Reshaping a minibinder against a CoA-binding domain-containing protein

The binder covered a surface formed mainly by two helical stretches of its target, a CoA-binding domain-containing protein. One offered a glutamate, a tyrosine and a patch of small residues. The other, near the end of the chain, offered a methionine and another tyrosine among lysines.

Target sequence: MATQDEADKTAYEILSKYHVIAVVGCSRNEGKPSHDVPEYMQSAGYKIVPVNPSADTILGEKAYKSLLDIKFPVDVVDVFRPSPETPEIARQAVQIKAKVLWLQEGIFNDEAKKIAEDNGLLFIMNRCMMKEHYKLF

Starting sequence of the 83-residue minibinder: SLDEERRRLEREEKELIRGMIRLYPILVGYRQQAARLEAAGLGDSPAAKEYRAGAAEVMAKVDVLKARLAVVFARLEEIARLQ

Folding the sequences together gives this model.
Amino acid sequence: MATQDEADKTAYEILSKYHVIAVVGCSRNEGKPSHDVPEYMQSAGYKIVPVNPSADTILGEKAYKSLLDIKFPVDVVDVFRPSPETPEIARQAVQIKAKVLWLQEGIFNDEAKKIAEDNGLLFIMNRCMMKEHYKLF
Amino acid sequence: SLDEERRRLEREEKELIRGMIRLYPILVGYRQQAARLEAAGLGDSPAAKEYRAGAAEVMAKVDVLKARLAVVFARLEEIARLQ
Repeated sequence: MATQDEADKTAYEILSKYHVIAVVGCSRNEGKPSHDVPEYMQSAGYKIVPVNPSADTILGEKAYKSLLDIKFPVDVVDVFRPSPETPEIARQAVQIKAKVLWLQEGIFNDEAKKIAEDNGLLFIMNRCMMKEHYKLF
Repeated sequence: SLDEERRRLEREEKELIRGMIRLYPILVGYRQQAARLEAAGLGDSPAAKEYRAGAAEVMAKVDVLKARLAVVFARLEEIARLQ
């Protein structure tokens, strides 16, 4: 059972320490959280690495077809995909040696949590990264 | 009505966030210039102090937006509980 205070401390630690964020399910479409949240984070100085198999460029950055195509270190895997897809995304986050798996607001998966934590990743689910950032920073 | 208030607050939230998106690159720019001077051993120079002061000024403007966002967010959460 994670308390709200513990989750706030974890979010603060993550966003203070890590700055390279791969966004799985990143969208080109303004108005969608999967576009607007990464846009906010980019404006605040984070490096956004979009992952979307259907796009070449998002937010002025090269979009990758999968996490596995990223050939440089990624700190945070930030997920805007349906909950049932997240265990596989967690496995890929482990494979690329990410430090954090963050499931955005409305996305819950206990299997993804177990995969991440058993492999030493910090884990957050059901929280909007943008909202955490402007509340804490 | 609560629906009308919710929609107004959601629009305001978006505008406040857009304001922060416009301000953050300026803040980051000042911080990067100060960091470059620090790395060059010039952290106590007048230029480094000016960049840090500029960063503080922009952050004060961001803080005004954040204070209003906190109020907007709290009310939106209250409205969600009432529905």

Nothing was measured in a lab; every structure and every outcome came from computational prediction.

At the start, the binder's first helix laid R18, M20, I21, Y24 and P25 along the target stretch from E39 to A44, while its E13 and I17 faced the region of target M130 and Y134. From the binder's second helix, L69 reached target Y134 and K66 reached target F137. Each design below made one or more swaps in the incumbent, the best binder so far, and was compared with it.

The first design, I21L+M59L, had far lower predicted affinity and was dropped. Binder I21 had rested against target E39, Y40 and S43, whereas M59 had no lasting contact with the target. The altered binder could not be placed reliably. Its location made position 21 the likelier cause, but this pair alone could not establish that.

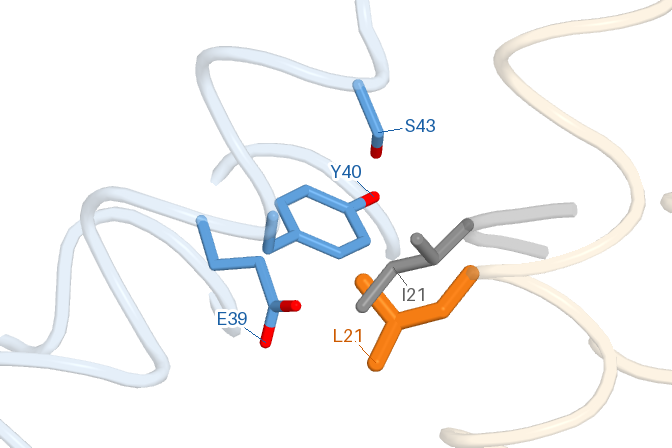
The I21L swap beside target E39, Y40 and S43, with the old side chain in gray, the new one in orange and target residues in blue. The close-ups each come from a single predicted structure, whose polar contacts are dashed; the text goes by what most predictions agree on, which may be fewer bonds.

R18E lowered predicted affinity. The binder's arginine had formed a salt bridge with target E39, and the glutamate found no steady partner. Reversing the charge probably replaced an attraction with a repulsion, and the starting design remained the incumbent.

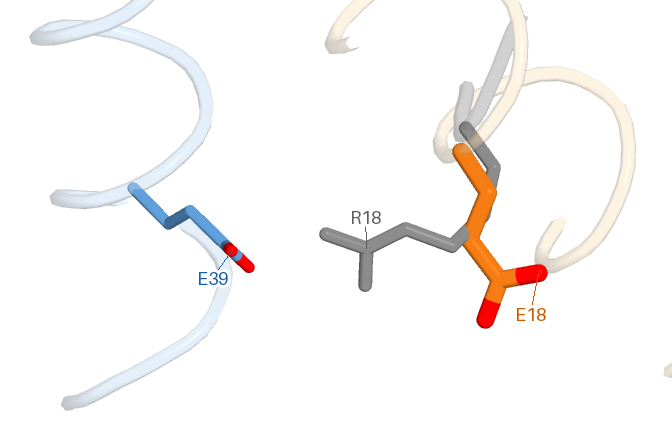
The R18E swap beside target E39.

With E13W+F73L, predicted affinity was higher, and both swaps were carried forward. Binder W13 kept the hydrogen bond that E13 had made to target Y134 and also leaned on target M130, as tryptophan can with its ring NH and broad nonpolar face. On the second helix, F73 had only grazed target K131, Y134 and K135, while L73 settled against Y134. Either swap, or both, could have supplied the gain.

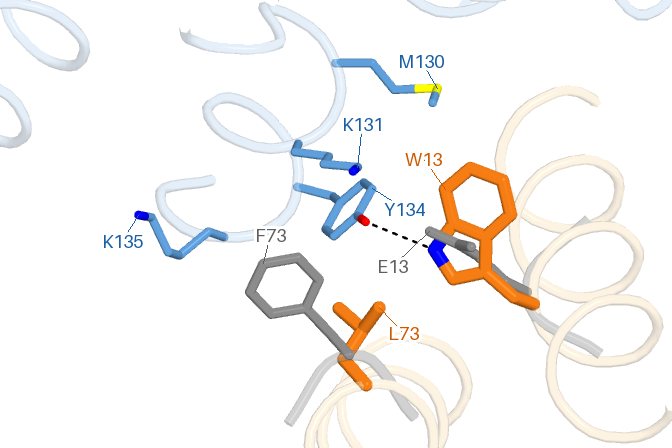
E13W+F73L with target M130, K131, Y134 and K135.

M20F gave lower predicted affinity and was set aside. Binder M20 had touched both Y40 and Y134 of the target, but the phenylalanine met only Y40. A flexible methionine may fit between these tyrosines more comfortably than a rigid ring.

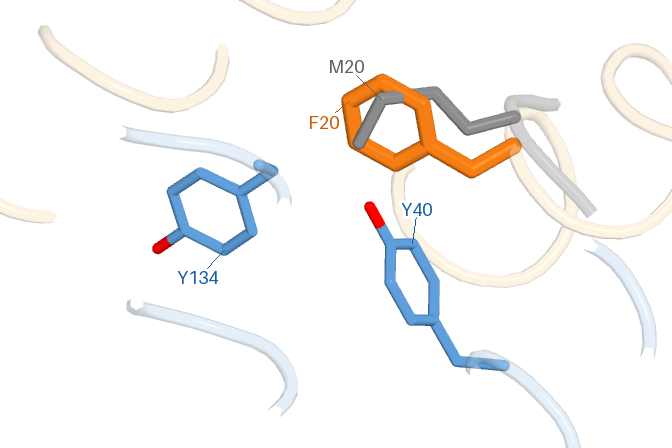
The M20F swap with target Y40 and Y134.

Y24N raised predicted affinity and joined the incumbent. The binder's tyrosine had hydrogen-bonded to target Y40 and lain against Y40, S43, A44 and H133. Asparagine touched just S43 and A44 of the target, with a hydrogen bond to S43. The smaller footprint did better, perhaps because a compact side chain let the helix sit more easily on this patch.

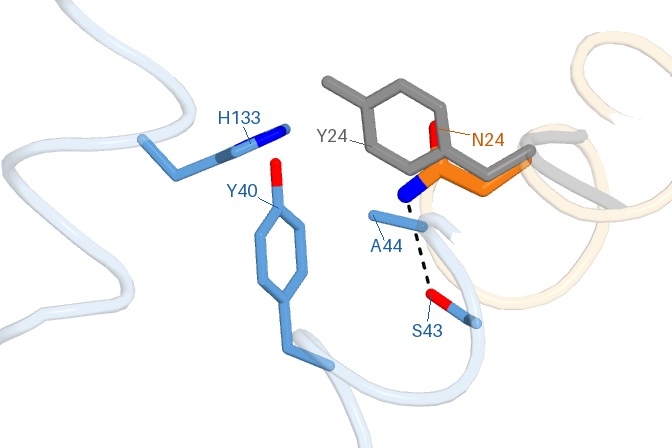
The Y24N swap among target Y40, S43, A44 and H133.

I21L, now made alone, sent predicted affinity far lower and was rejected. Where the binder's isoleucine had nestled against target E39, Y40 and S43, leucine left no dependable model of the complex. The two side chains are equal in size, but isoleucine branches nearer the backbone, so the site appeared to depend on shape as well as nonpolar character.

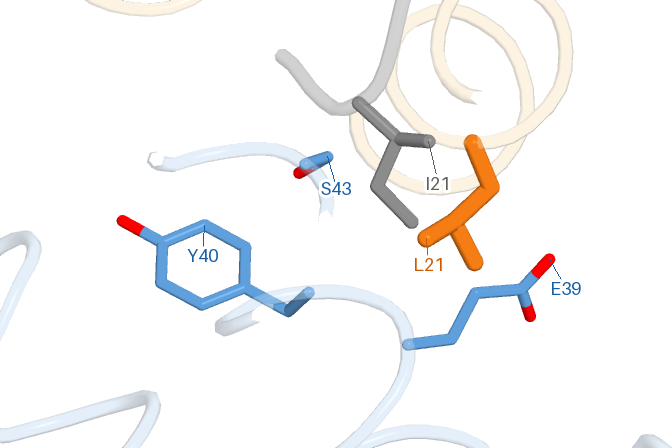
The I21L swap against target E39, Y40 and S43.

For L69Y, predicted affinity came out lower, so leucine stayed. Both residues lay against target Y134. Elsewhere, binder W13 gained contact with target K131 and the backbone of binder L16 hydrogen-bonded to target Y134, while binder I17 lost its contact with that tyrosine. The larger ring may have disturbed the packing around it.

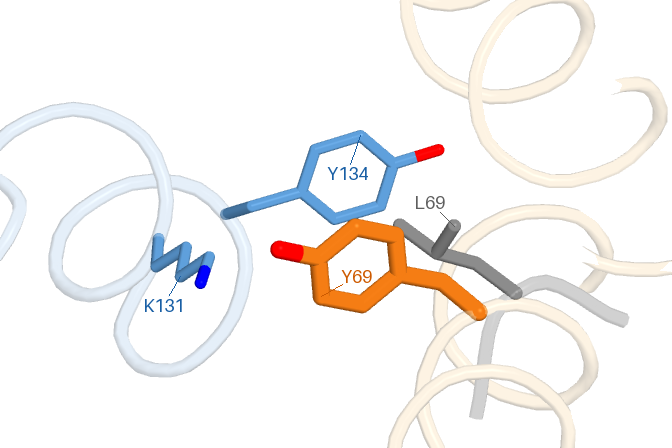
The L69Y swap with target K131 and Y134.

W13M+M20Y lowered predicted affinity sharply, and neither swap was kept. Binder M13 lost both the tryptophan's contact with target M130 and its hydrogen bond to Y134. Binder Y20 reached target Y40 but not Y134, and binder V28 came away from target A44. Both swaps gave up interactions, so the cost could not be assigned to one.

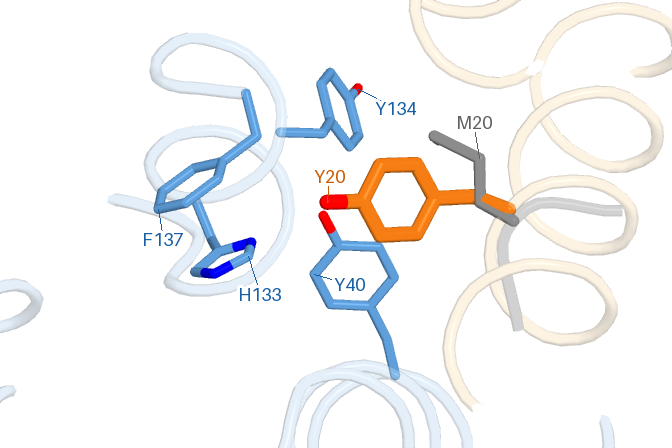
The M20Y swap among target Y40, H133, Y134 and F137.

M20F was retried on the incumbent that now carried N24, and predicted affinity was again lower. This time the ring touched both target Y40 and Y134, just as methionine did, so the contacts did not explain the drop. Methionine stayed, its advantage more plausibly a matter of shape or flexibility than of simply reaching Y134.

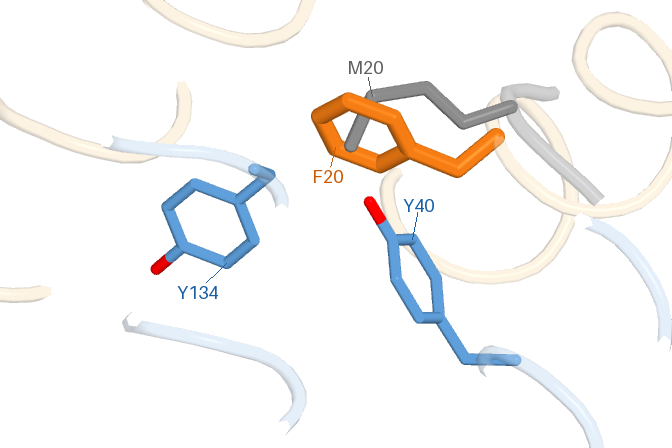
The M20F swap beside target Y40 and Y134.

The pair N24Y+V28N led to lower predicted affinity and was discarded. Binder Y24 regained its hydrogen bond to target Y40 but lost touch with S43. Binder N28 traded valine's packing against target A44 and G45 for a hydrogen bond to the A44 backbone. Tyrosine had already fared worse than asparagine at position 24, so the effect of V28N itself remained unclear.

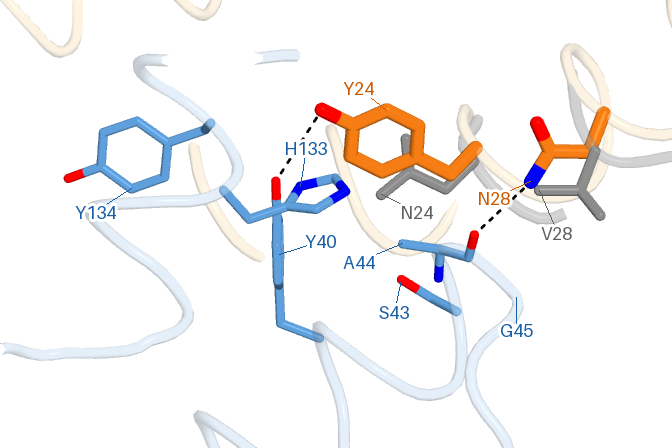
N24Y+V28N with target Y40, S43, A44, G45, H133 and Y134.

N24L left predicted affinity about the same, and the incumbent kept N24. Leucine gave up the hydrogen bond to target S43 and rested on Y40, S43 and A44, while binder M20 lost contact with target Y134. That hydrogen bond therefore seemed replaceable, and modest size may have mattered more than polarity at position 24.

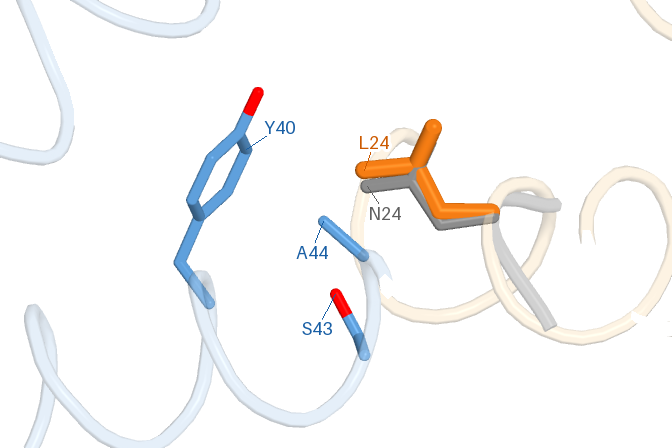
The N24L swap with target Y40, S43 and A44.

After P25A, predicted affinity was far lower, so proline was retained. Binder P25 had sat against target S43, which alanine hardly reached, and binder V28 lost its hold on target A44. Proline often bends a helix, and here it may have both filled space and steered the following turn toward the target.

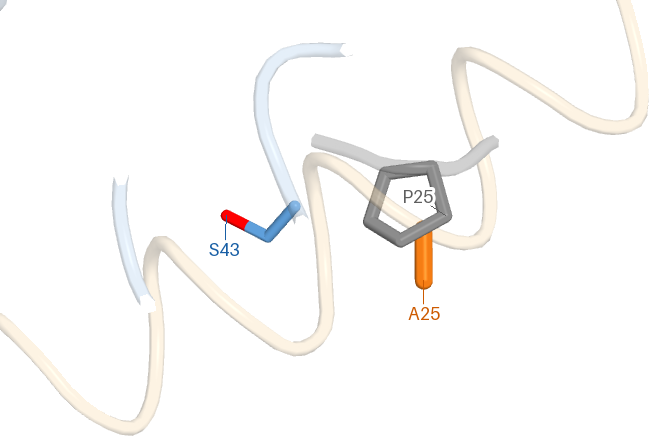
The P25A swap beside target S43.

G29E+L69V made no appreciable difference to predicted affinity and was not adopted. Binder position 29 had no stable contact with the target as either glycine or glutamate. V69 preserved leucine's contact with target Y134, and binder W13 picked up target K131. A smaller aliphatic residue seemed acceptable at 69, at least in this pairing.

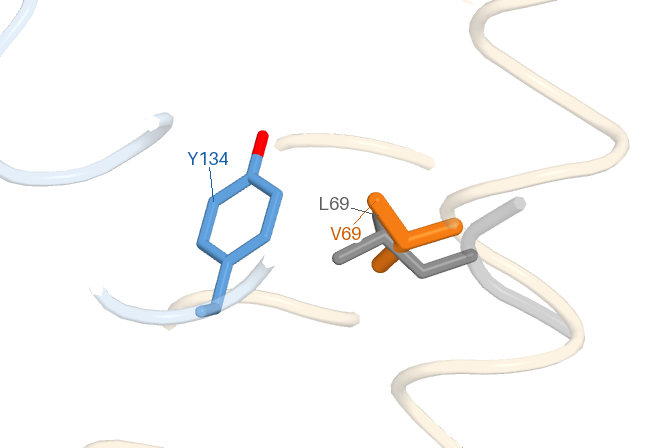
The L69V swap beside target Y134.

V28W brought a steep fall in predicted affinity and was dropped. The binder's valine had covered target A44 and G45, where the helix gives way to a loop. Tryptophan still touched A44 and hydrogen-bonded to its backbone, but no longer met G45. The ring was probably too bulky for so close an approach, despite the added bond.

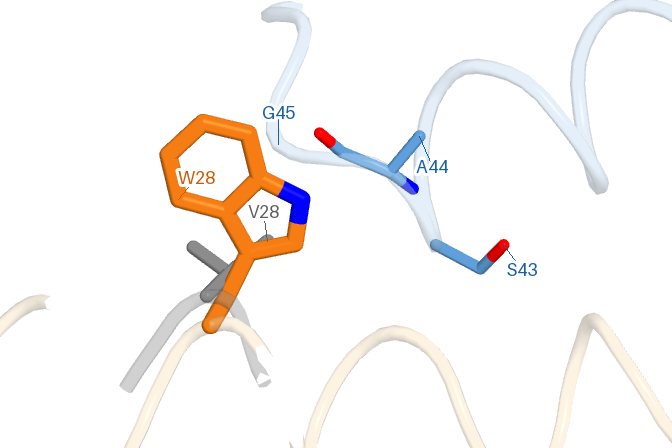
The V28W swap with target S43, A44 and G45.

With L69E, predicted affinity was far lower, and the incumbent stood. The binder was modelled in a different pose, in which E69 formed a salt bridge with target K47 instead of resting on Y134. A charge probably suited leucine's nonpolar setting poorly, and a new salt bridge is little comfort when it comes with a displaced binder.

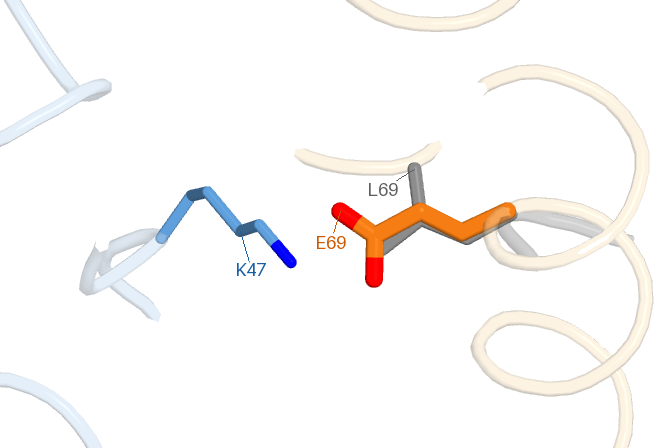
The L69E swap and target K47, with the old binder laid onto the new pose.

P25T+K66L also gave far lower predicted affinity and was rejected. It removed the binder proline that met target S43 and the lysine that hydrogen-bonded to the backbone of target F137, and no trustworthy arrangement of the complex emerged. Given P25A, losing proline might have been enough, which left the role of K66 unresolved.

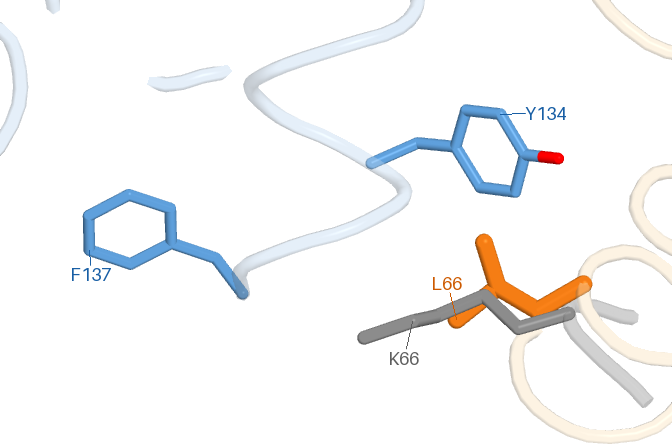
The K66L swap with target Y134 and F137.

Under W13L+P25H, predicted affinity fell far below the incumbent's, and both swaps were abandoned. Binder W13 had engaged target M130 and Y134, and P25 had engaged target S43, but the new complex was too uncertain for its contacts to be read. The result fitted a need for proline at 25 without separating it from the loss of tryptophan.

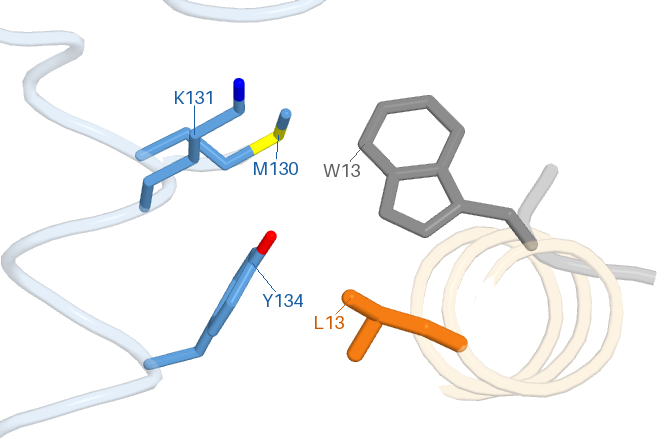
The W13L swap with target M130, K131 and Y134.

L73E produced higher predicted affinity, and this design became the incumbent. The binder's glutamate still lay against target Y134, as leucine had, and added a hydrogen bond to it. Glutamate has a short nonpolar stem and a tip that accepts hydrogen bonds, a combination that plausibly suited a tyrosine's ring and hydroxyl.

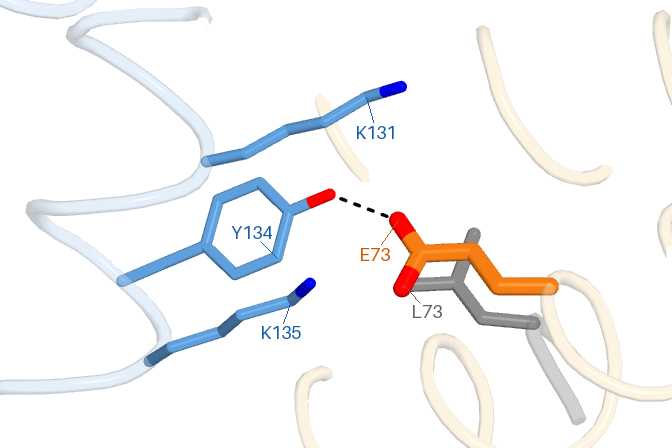
The L73E swap with target K131, Y134 and K135.

I17L lowered predicted affinity and was not kept. Binder I17 had spanned target M130 and Y134, whereas leucine touched M130 and Y40. Binder E73 also stopped packing against target Y134. Moving the branch point appeared to loosen the cluster around that tyrosine.

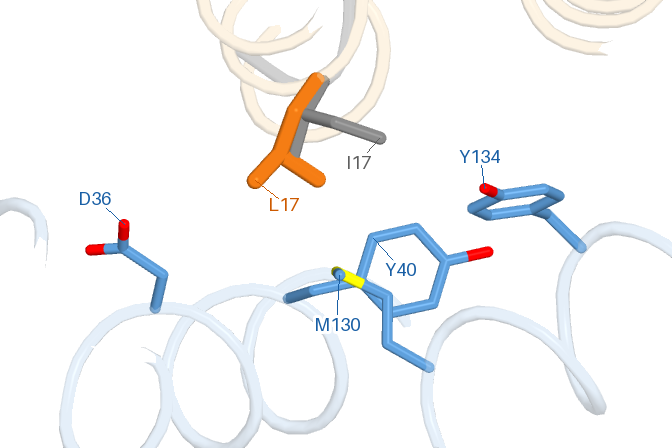
The I17L swap among target D36, Y40, M130 and Y134.

The best design overall carried E13W+Y24N+F73E relative to the start, with position 73 having passed through leucine. Its predicted affinity was far higher than that of the starting binder, and its interface was modelled with confidence.

Final sequence: SLDEERRRLEREWKELIRGMIRLNPILVGYRQQAARLEAAGLGDSPAAKEYRAGAAEVMAKVDVLKARLAVVEARLEEIARLQ

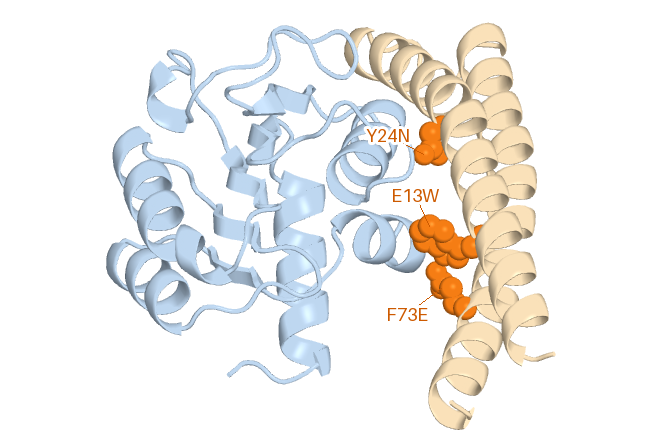
The whole final complex, with the target in pale blue, the binder in pale orange and side chains that differ from the start as orange spheres.

Along the target stretch from E39 to G45, the predictions favored a close fit of compact side chains: isoleucine at binder position 21, proline at 25, valine at 28, and a modest residue such as asparagine or leucine at 24. They also favored a positive arginine at 18 opposite target E39, and a flexible methionine at 20 between target Y40 and Y134. Around target M130 and Y134, they favored isoleucine at binder position 17, an aliphatic residue at 69 and a hydrogen-bonding glutamate at 73. Binder W13 on target M130 and binder K66 on the backbone of target Y134 and F137 completed the interface, though neither was changed alone.

The changes to avoid, by these predictions, were aromatic rings at binder positions 20, 24, 28 and 69, a negative charge at 18 or 69, loss of the proline at 25, and even the seemingly mild exchange of isoleucine for leucine at 17 or, above all, at 21.